The surface of human interleukin-3 covered by this binder is almost entirely helical. It takes in the target's first helix, a stretch mixing oily and acidic side chains, and a long run of the last helix. The binder is an 83-residue miniprotein with three helices of its own.

Target sequence: SYVNCSNMIDEIITHLKQPPLPLLDFNNLNGEDQDILMENNLRRPNLEAFNRAVKSLQNASAIESILKNLLPCLPLATAAPTRHPIHIKDGDWNEFRRKLTFYLKTLENAQAQQTTLSLAIF

Starting binder: SELEKEIEKLKAEYAKMTKEDEKAAKEYKKEIEKLKKEENPDEDKLNNLRQKVVFDHEPAGEFKKLLKKIYELKEELEKLKAQ

Backbone model:
Amino acid sequence: SYVNCSNMIDEIITHLKQPPLPLLDFNNLNGEDQDILMENNLRRPNLEAFNRAVKSLQNASAIESILKNLLPCLPLATAAPTRHPIHIKDGDWNEFRRKLTFYLKTLENAQAQQTTLSLAIF
Amino acid sequence: SELEKEIEKLKAEYAKMTKEDEKAAKEYKKEIEKLKKEENPDEDKLNNLRQKVVFDHEPAGEFKKLLKKIYELKEELEKLKAQ
Repeated sequence: SYVNCSNMIDEIITHLKQPPLPLLDFNNLNGEDQDILMENNLRRPNLEAFNRAVKSLQNASAIESILKNLLPCLPLATAAPTRHPIHIKDGDWNEFRRKLTFYLKTLENAQAQQTTLSLAIF
Repeated sequence: SELEKEIEKLKAEYAKMTKEDEKAAKEYKKEIEKLKKEENPDEDKLNNLRQKVVFDHEPAGEFKKLLKKIYELKEELEKLKAQ
């Protein structure tokens, strides 16, 4: 449900803020990575990339367990992916959390948009 | 029922709040696509617009709270109908 998906996203983001880092400074994400993370047809391949990358991180088991359950929260793809999914350097916690935070915010926006359409029908 | 009335009230409030936000997000996305087609796109402007689409677009704030409340009441309504 929307509430369950929203709660999982909130929980992951809470873990990503430890240790504190100015995660809102996304000027360190290049434009290509931002486009990849924002693309609806890459939602599933990007989630798979995060699930692979989280395995190389120390003390990230809480994030890993929630990430495994996010697949049903993804909006439906409307076409095949047109480019490669996000790349995440193995073992780089700051790169991982910067990219995952950006991804999760775009997912949250897409989930709300899908939910708004469902409200019109409901 | 009173629950159904509250849900419809909150849905109307949500639709009103999101209308302006959706318009702004649509304009940002349109400007992003225009800039990406230019020979030498202004990367700082593109980054600013992308961040506005991602972080300034609800429901990360007030809309998220309202949307959660609507779905909580919807779930409560479904449970009552199943009794």

All structures here are computer models, and every effect on binding is predicted from them, not measured. Each candidate is compared with the reference, the best design so far.

## Met17 to Glu

What happens to binding if we change Met17 to Glu? It is predicted to improve. Neither side chain makes steady contact with the target from this spot on the binder's first helix, so the contacts don't explain the gain. Glu17 joins the reference.

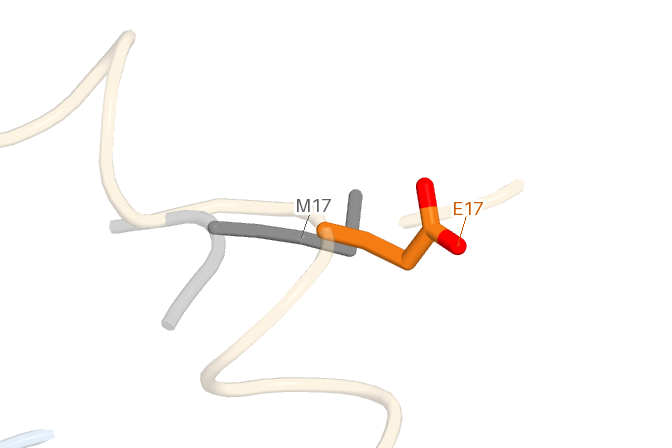
Met17 to Glu, with the old side chain gray and the new one orange; target residues, blue in other close-ups, are too distant to draw. The close-ups each come from a single predicted structure, whose polar contacts are dashed; a bond that most other predictions lack is treated as absent in the text.

## Glu58 to Met

Does Glu58 to Met impair binding? No, predicted binding is left intact. This loop residue gives up a salt bridge to the target's Lys105 and finds no replacement, which suggests the bridge is dispensable. The reference stays as it is.

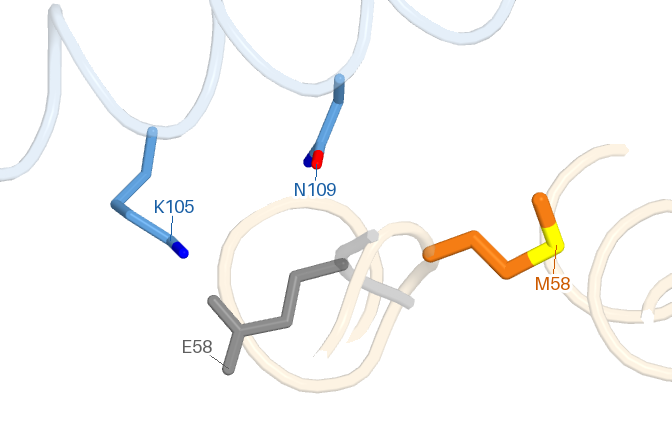
Glu58 to Met, beside target Lys105 and Asn109.

## Val54 to His

If the binder carried Val54 to His, would binding get stronger? No, it is predicted to weaken sharply. Val54, on the second helix, nestles against target Met38, Phe102, Lys105 and Thr106, while its backbone hydrogen-bonds to target Asn109. With histidine, the binder cannot be placed reliably. A larger, polar ring probably suits this snug, largely oily pocket poorly.

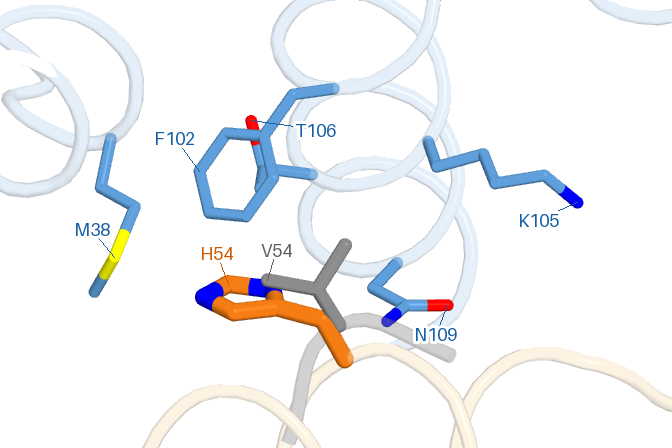
Val54 to His, with target Met38, Phe102, Lys105, Thr106 and Asn109.

## Val54 to Ala

Is Val54 to Ala an improvement over the reference? No, it's a predicted step backward. The backbone hydrogen bond survives, but of valine's four packing partners, alanine reaches only target Phe102. It likely leaves the pocket underfilled.

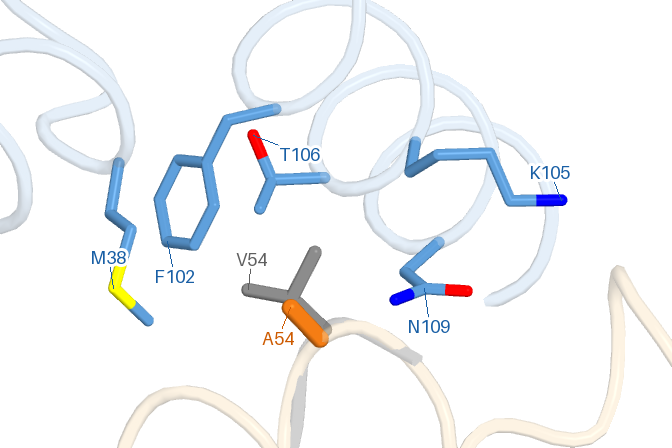
Val54 to Ala, with target Met38, Phe102, Lys105, Thr106 and Asn109.

## Tyr14 to Met

What happens if we go with Tyr14 to Met? Predicted binding gets weaker. From the first helix, tyrosine hydrogen-bonds to target Thr116 and rests against both it and Leu119. Methionine merely grazes Leu119, and the binder's Tyr71 loses touch with target Thr115. A flexible chain seems a poor substitute for the ring and its hydroxyl.

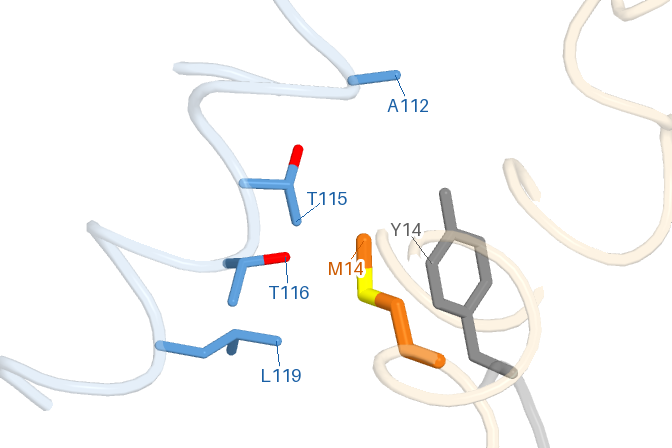
Tyr14 to Met, near target Ala112, Thr115, Thr116 and Leu119.

## Tyr71 to Phe

Does Tyr71 to Phe harm binding? No, computed binding holds steady. This third-helix ring loses contact with target Tyr2 but still lies against Thr115 and Leu119, so its hydroxyl appears to add little. The reference keeps tyrosine.

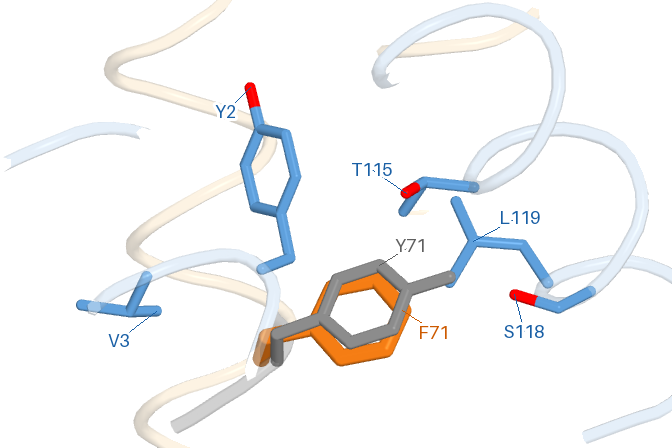
Tyr71 to Phe, among target Tyr2, Val3, Thr115, Ser118 and Leu119.

## Mutations at 47, 67 and 70

If the binder carried Asn47 to Ser, Leu67 to Phe and Ile70 to Glu, would it bind more strongly? No, binding is expected to weaken instead. On the second helix, Ser47 preserves a hydrogen bond to target Gln34. On the third, Phe67 trades target Leu119 for Val3, and Glu70 loses isoleucine's contact with that same leucine.

A few contacts form elsewhere, but the binder's Tyr14 comes away from target Thr116. Uncovering the oily Leu119 is a plausible cost, though no single mutation can be blamed.

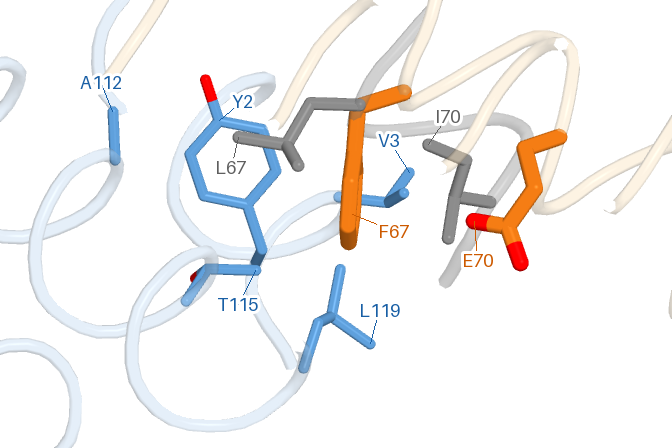
Leu67 to Phe and Ile70 to Glu, with target Tyr2, Val3, Ala112, Thr115 and Leu119.

## Lys29 to Phe

Does Lys29 to Phe beat the reference? No, the two are predicted to be on par. This first-helix position swaps a glancing contact with target Gln113 for one with Met38, probably too faint for an oily ring to pay off. Lys29 stays.

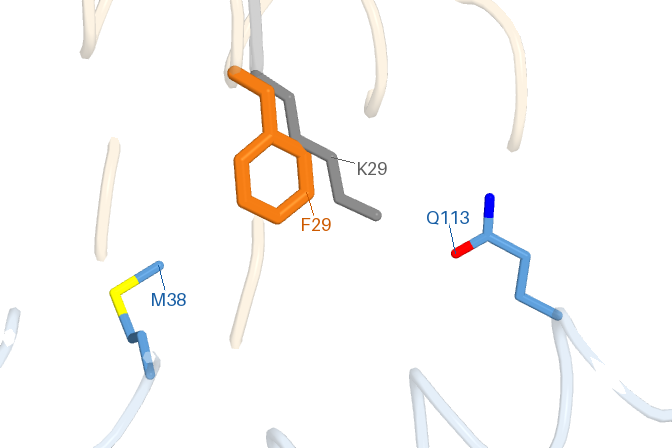
Lys29 to Phe, near target Met38 and Gln113.

## Pro59 to Gln

What does Pro59 to Gln do to binding? It weakens in the model. The loop proline only brushes target Asn109 and Ala112, and glutamine makes no lasting contact. Farther away, the binder's Lys11 and Tyr14 lose contacts, including the hydrogen bond to target Thr116. Proline's rigidity may help position the surrounding helices.

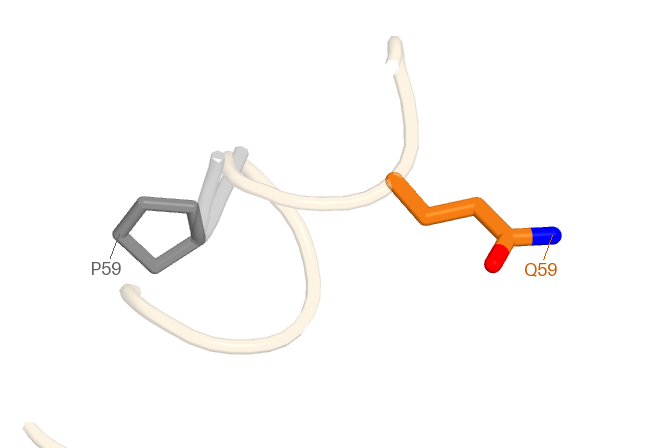
Pro59 to Gln, with the old binder laid onto the new pose and no target residue close enough to draw.

## Val54 to Ile

Does Val54 to Ile impair binding? Yes, predicted binding suffers. Isoleucine keeps all of valine's partners, yet the binder's Lys11, Tyr14 and Arg50 lose their packing against target Phe122, Leu119 and Gly31, respectively. One extra carbon may nudge the binder out of place. With alanine and histidine also faring worse, the pocket looks sized for valine.

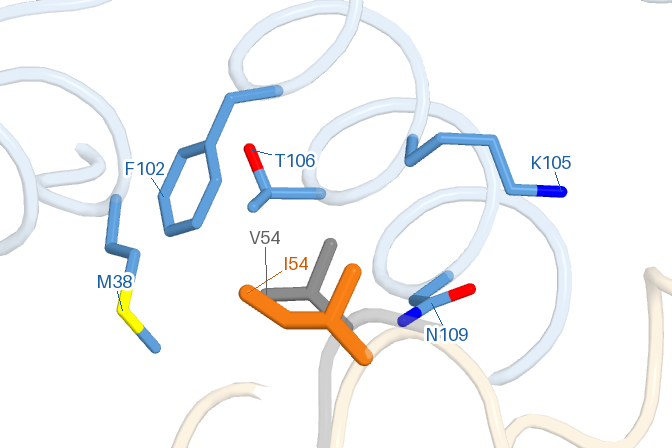
Val54 to Ile, with target Met38, Phe102, Lys105, Thr106 and Asn109.

## Mutations at 8, 50 and 71

Would Glu8 to Leu, Arg50 to Ile and Tyr71 to Thr together strengthen binding? No, it is predicted to stay about the same. Position 8, on the first helix, loses a faint touch on target Phe122. On the second, Ile50 gives up arginine's salt bridge to target Asp35 and packing against Gly31 and Met38, but keeps Gln34 and reaches Phe102. The smaller Thr71 touches only target Val3.

Contacts also shift elsewhere, so gains and losses may cancel. None of these mutations is kept.

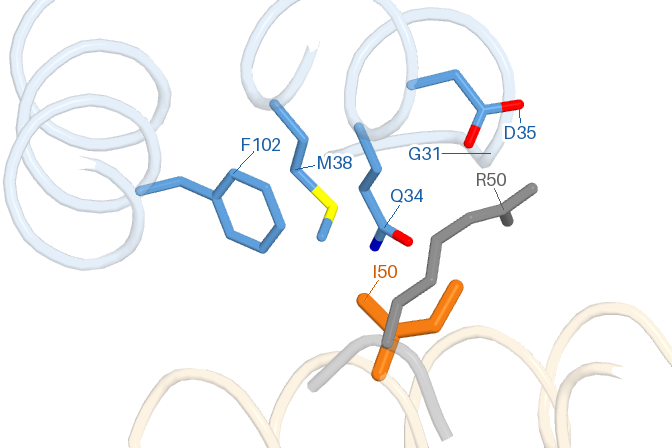
Arg50 to Ile, with target Gly31, Gln34, Asp35, Met38 and Phe102.

## Lys36 to Val

Is the Lys36 to Val candidate an improvement? No, the model makes it a step backward. Lysine reaches from the first helix to form a salt bridge with target Asp35. Short, uncharged valine makes no steady contact, so the missing charge pair is the likely cause.

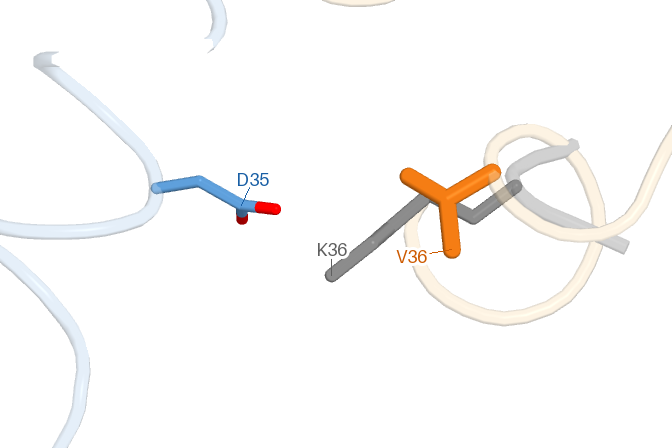
Lys36 to Val, beside target Asp35.

## Glu22 to Met

What happens if we change Glu22 to Met? Predicted binding improves. Glutamate hardly reaches target Thr116 from the first helix, whereas methionine settles against it, plausibly covering the threonine's methyl group without burying a charge. Although the binder's Lys11 loses its packing with target Phe122, Met22 enters the reference.

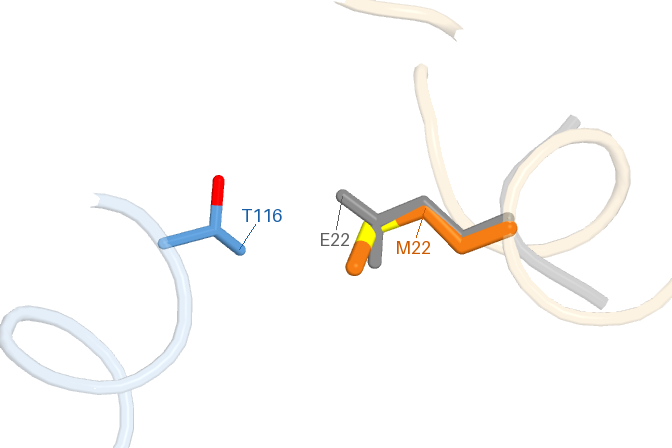
Glu22 to Met, beside target Thr116.

## Mutations at 43, 57 and 58

Do Glu43 to Lys, His57 to Pro and Glu58 to Met impair binding? No, together they improve it in the model, and all three are carried forward. Position 43, on the second helix, has no steady target contact either way. In the loop, Pro57 gains a light touch on target Asn109, while Met58 exchanges glutamate's packing on Asn109 for a backbone hydrogen bond to target Gln113.

The binder's Met22 now also reaches target Gln113 and Leu117, though a few other contacts disappear. A reshaped loop may be responsible, but the credit can't be divided, and Met58 alone made no clear difference earlier.

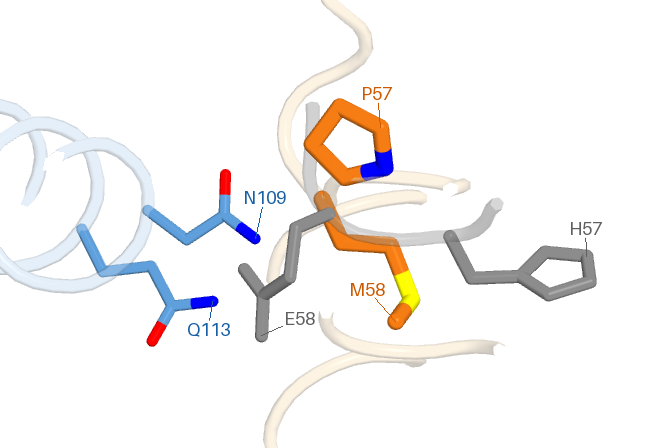
Glu58 to Met and His57 to Pro, with target Asn109 and Gln113.

## Glu39 to Lys

If the binder carried Glu39 to Lys, would binding get stronger? No, it is expected to stay about level. Neither residue engages the target from this loop, which probably explains why reversing the charge matters so little. Glu39 remains.

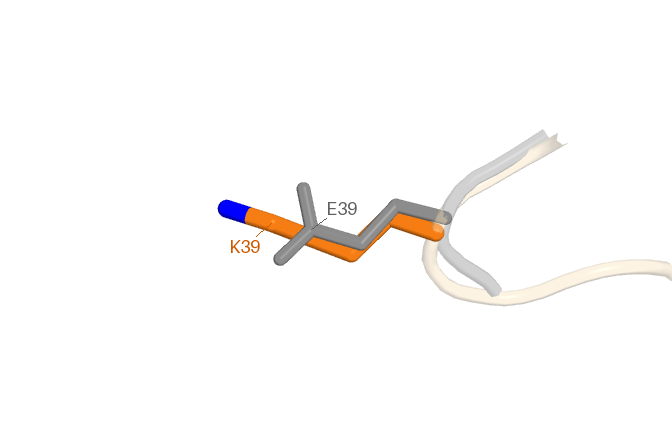
Glu39 to Lys, with no target residue near enough to draw.

## Met58 to Tyr

Is Met58 to Tyr an improvement over the reference? No, it's a large predicted step backward. Tyrosine lies against target Asn109 and Ala112, but the backbone hydrogen bond to Gln113 goes. Despite new contacts elsewhere, the binder's Met22 loses target Leu117, and its Gln51 loses a hydrogen bond to the backbone of target Phe26. The bulky ring may disturb a fit that flexible glutamate and methionine both allow.

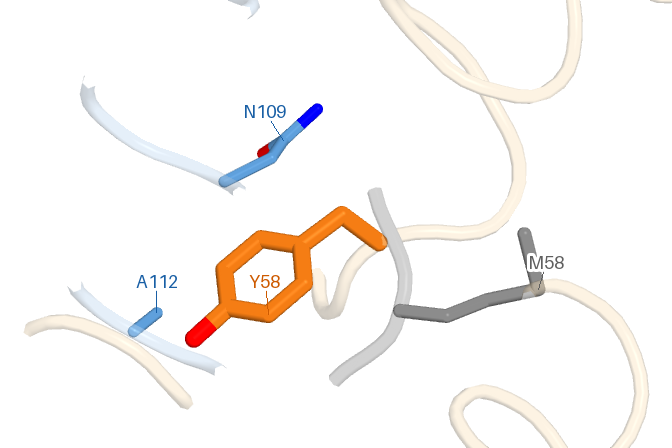
Met58 to Tyr, beside target Asn109 and Ala112.

## What this target wants

The best design combines Met17 to Glu, Glu22 to Met, Glu43 to Lys, His57 to Pro and Glu58 to Met. Its interface is confidently modelled, and its predicted binding is far better than the starting binder's.

Final binder: SELEKEIEKLKAEYAKETKEDMKAAKEYKKEIEKLKKEENPDKDKLNNLRQKVVFDPMPAGEFKKLLKKIYELKEELEKLKAQ

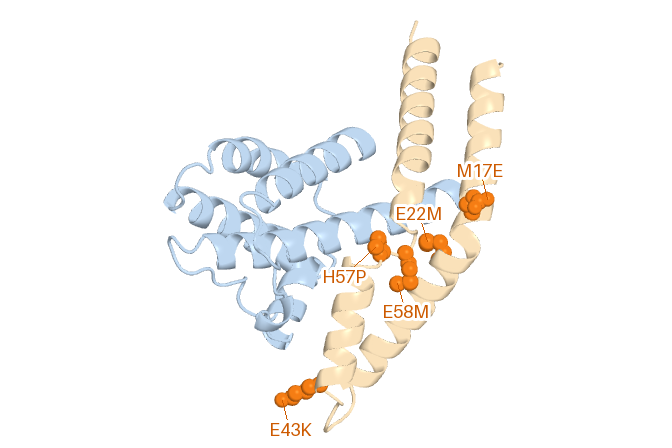
The final complex, with the target pale blue, the binder pale orange and side chains that differ from the start as orange spheres.

The predictions favor valine at binder position 54, against target Phe102, Lys105 and Thr106. Farther along that target helix, they favor tyrosine at 14 and methionine at 22, both covering target Thr116, and probably oily side chains at 67 and 70 near target Leu119. They also prefer lysine at 36, proline at 59, and the combination of Lys43, Pro57 and Met58. Glu17 helps for reasons the contacts leave open.

The binder's Phe55 sits against target Phe26 and Phe102, and its Lys64 and Lys68 pair with target Asp10, although no candidate tests these three. Above all, the predictions argue against resizing Val54, putting a bulky ring at 58, or giving up the binder's hold on target Thr116.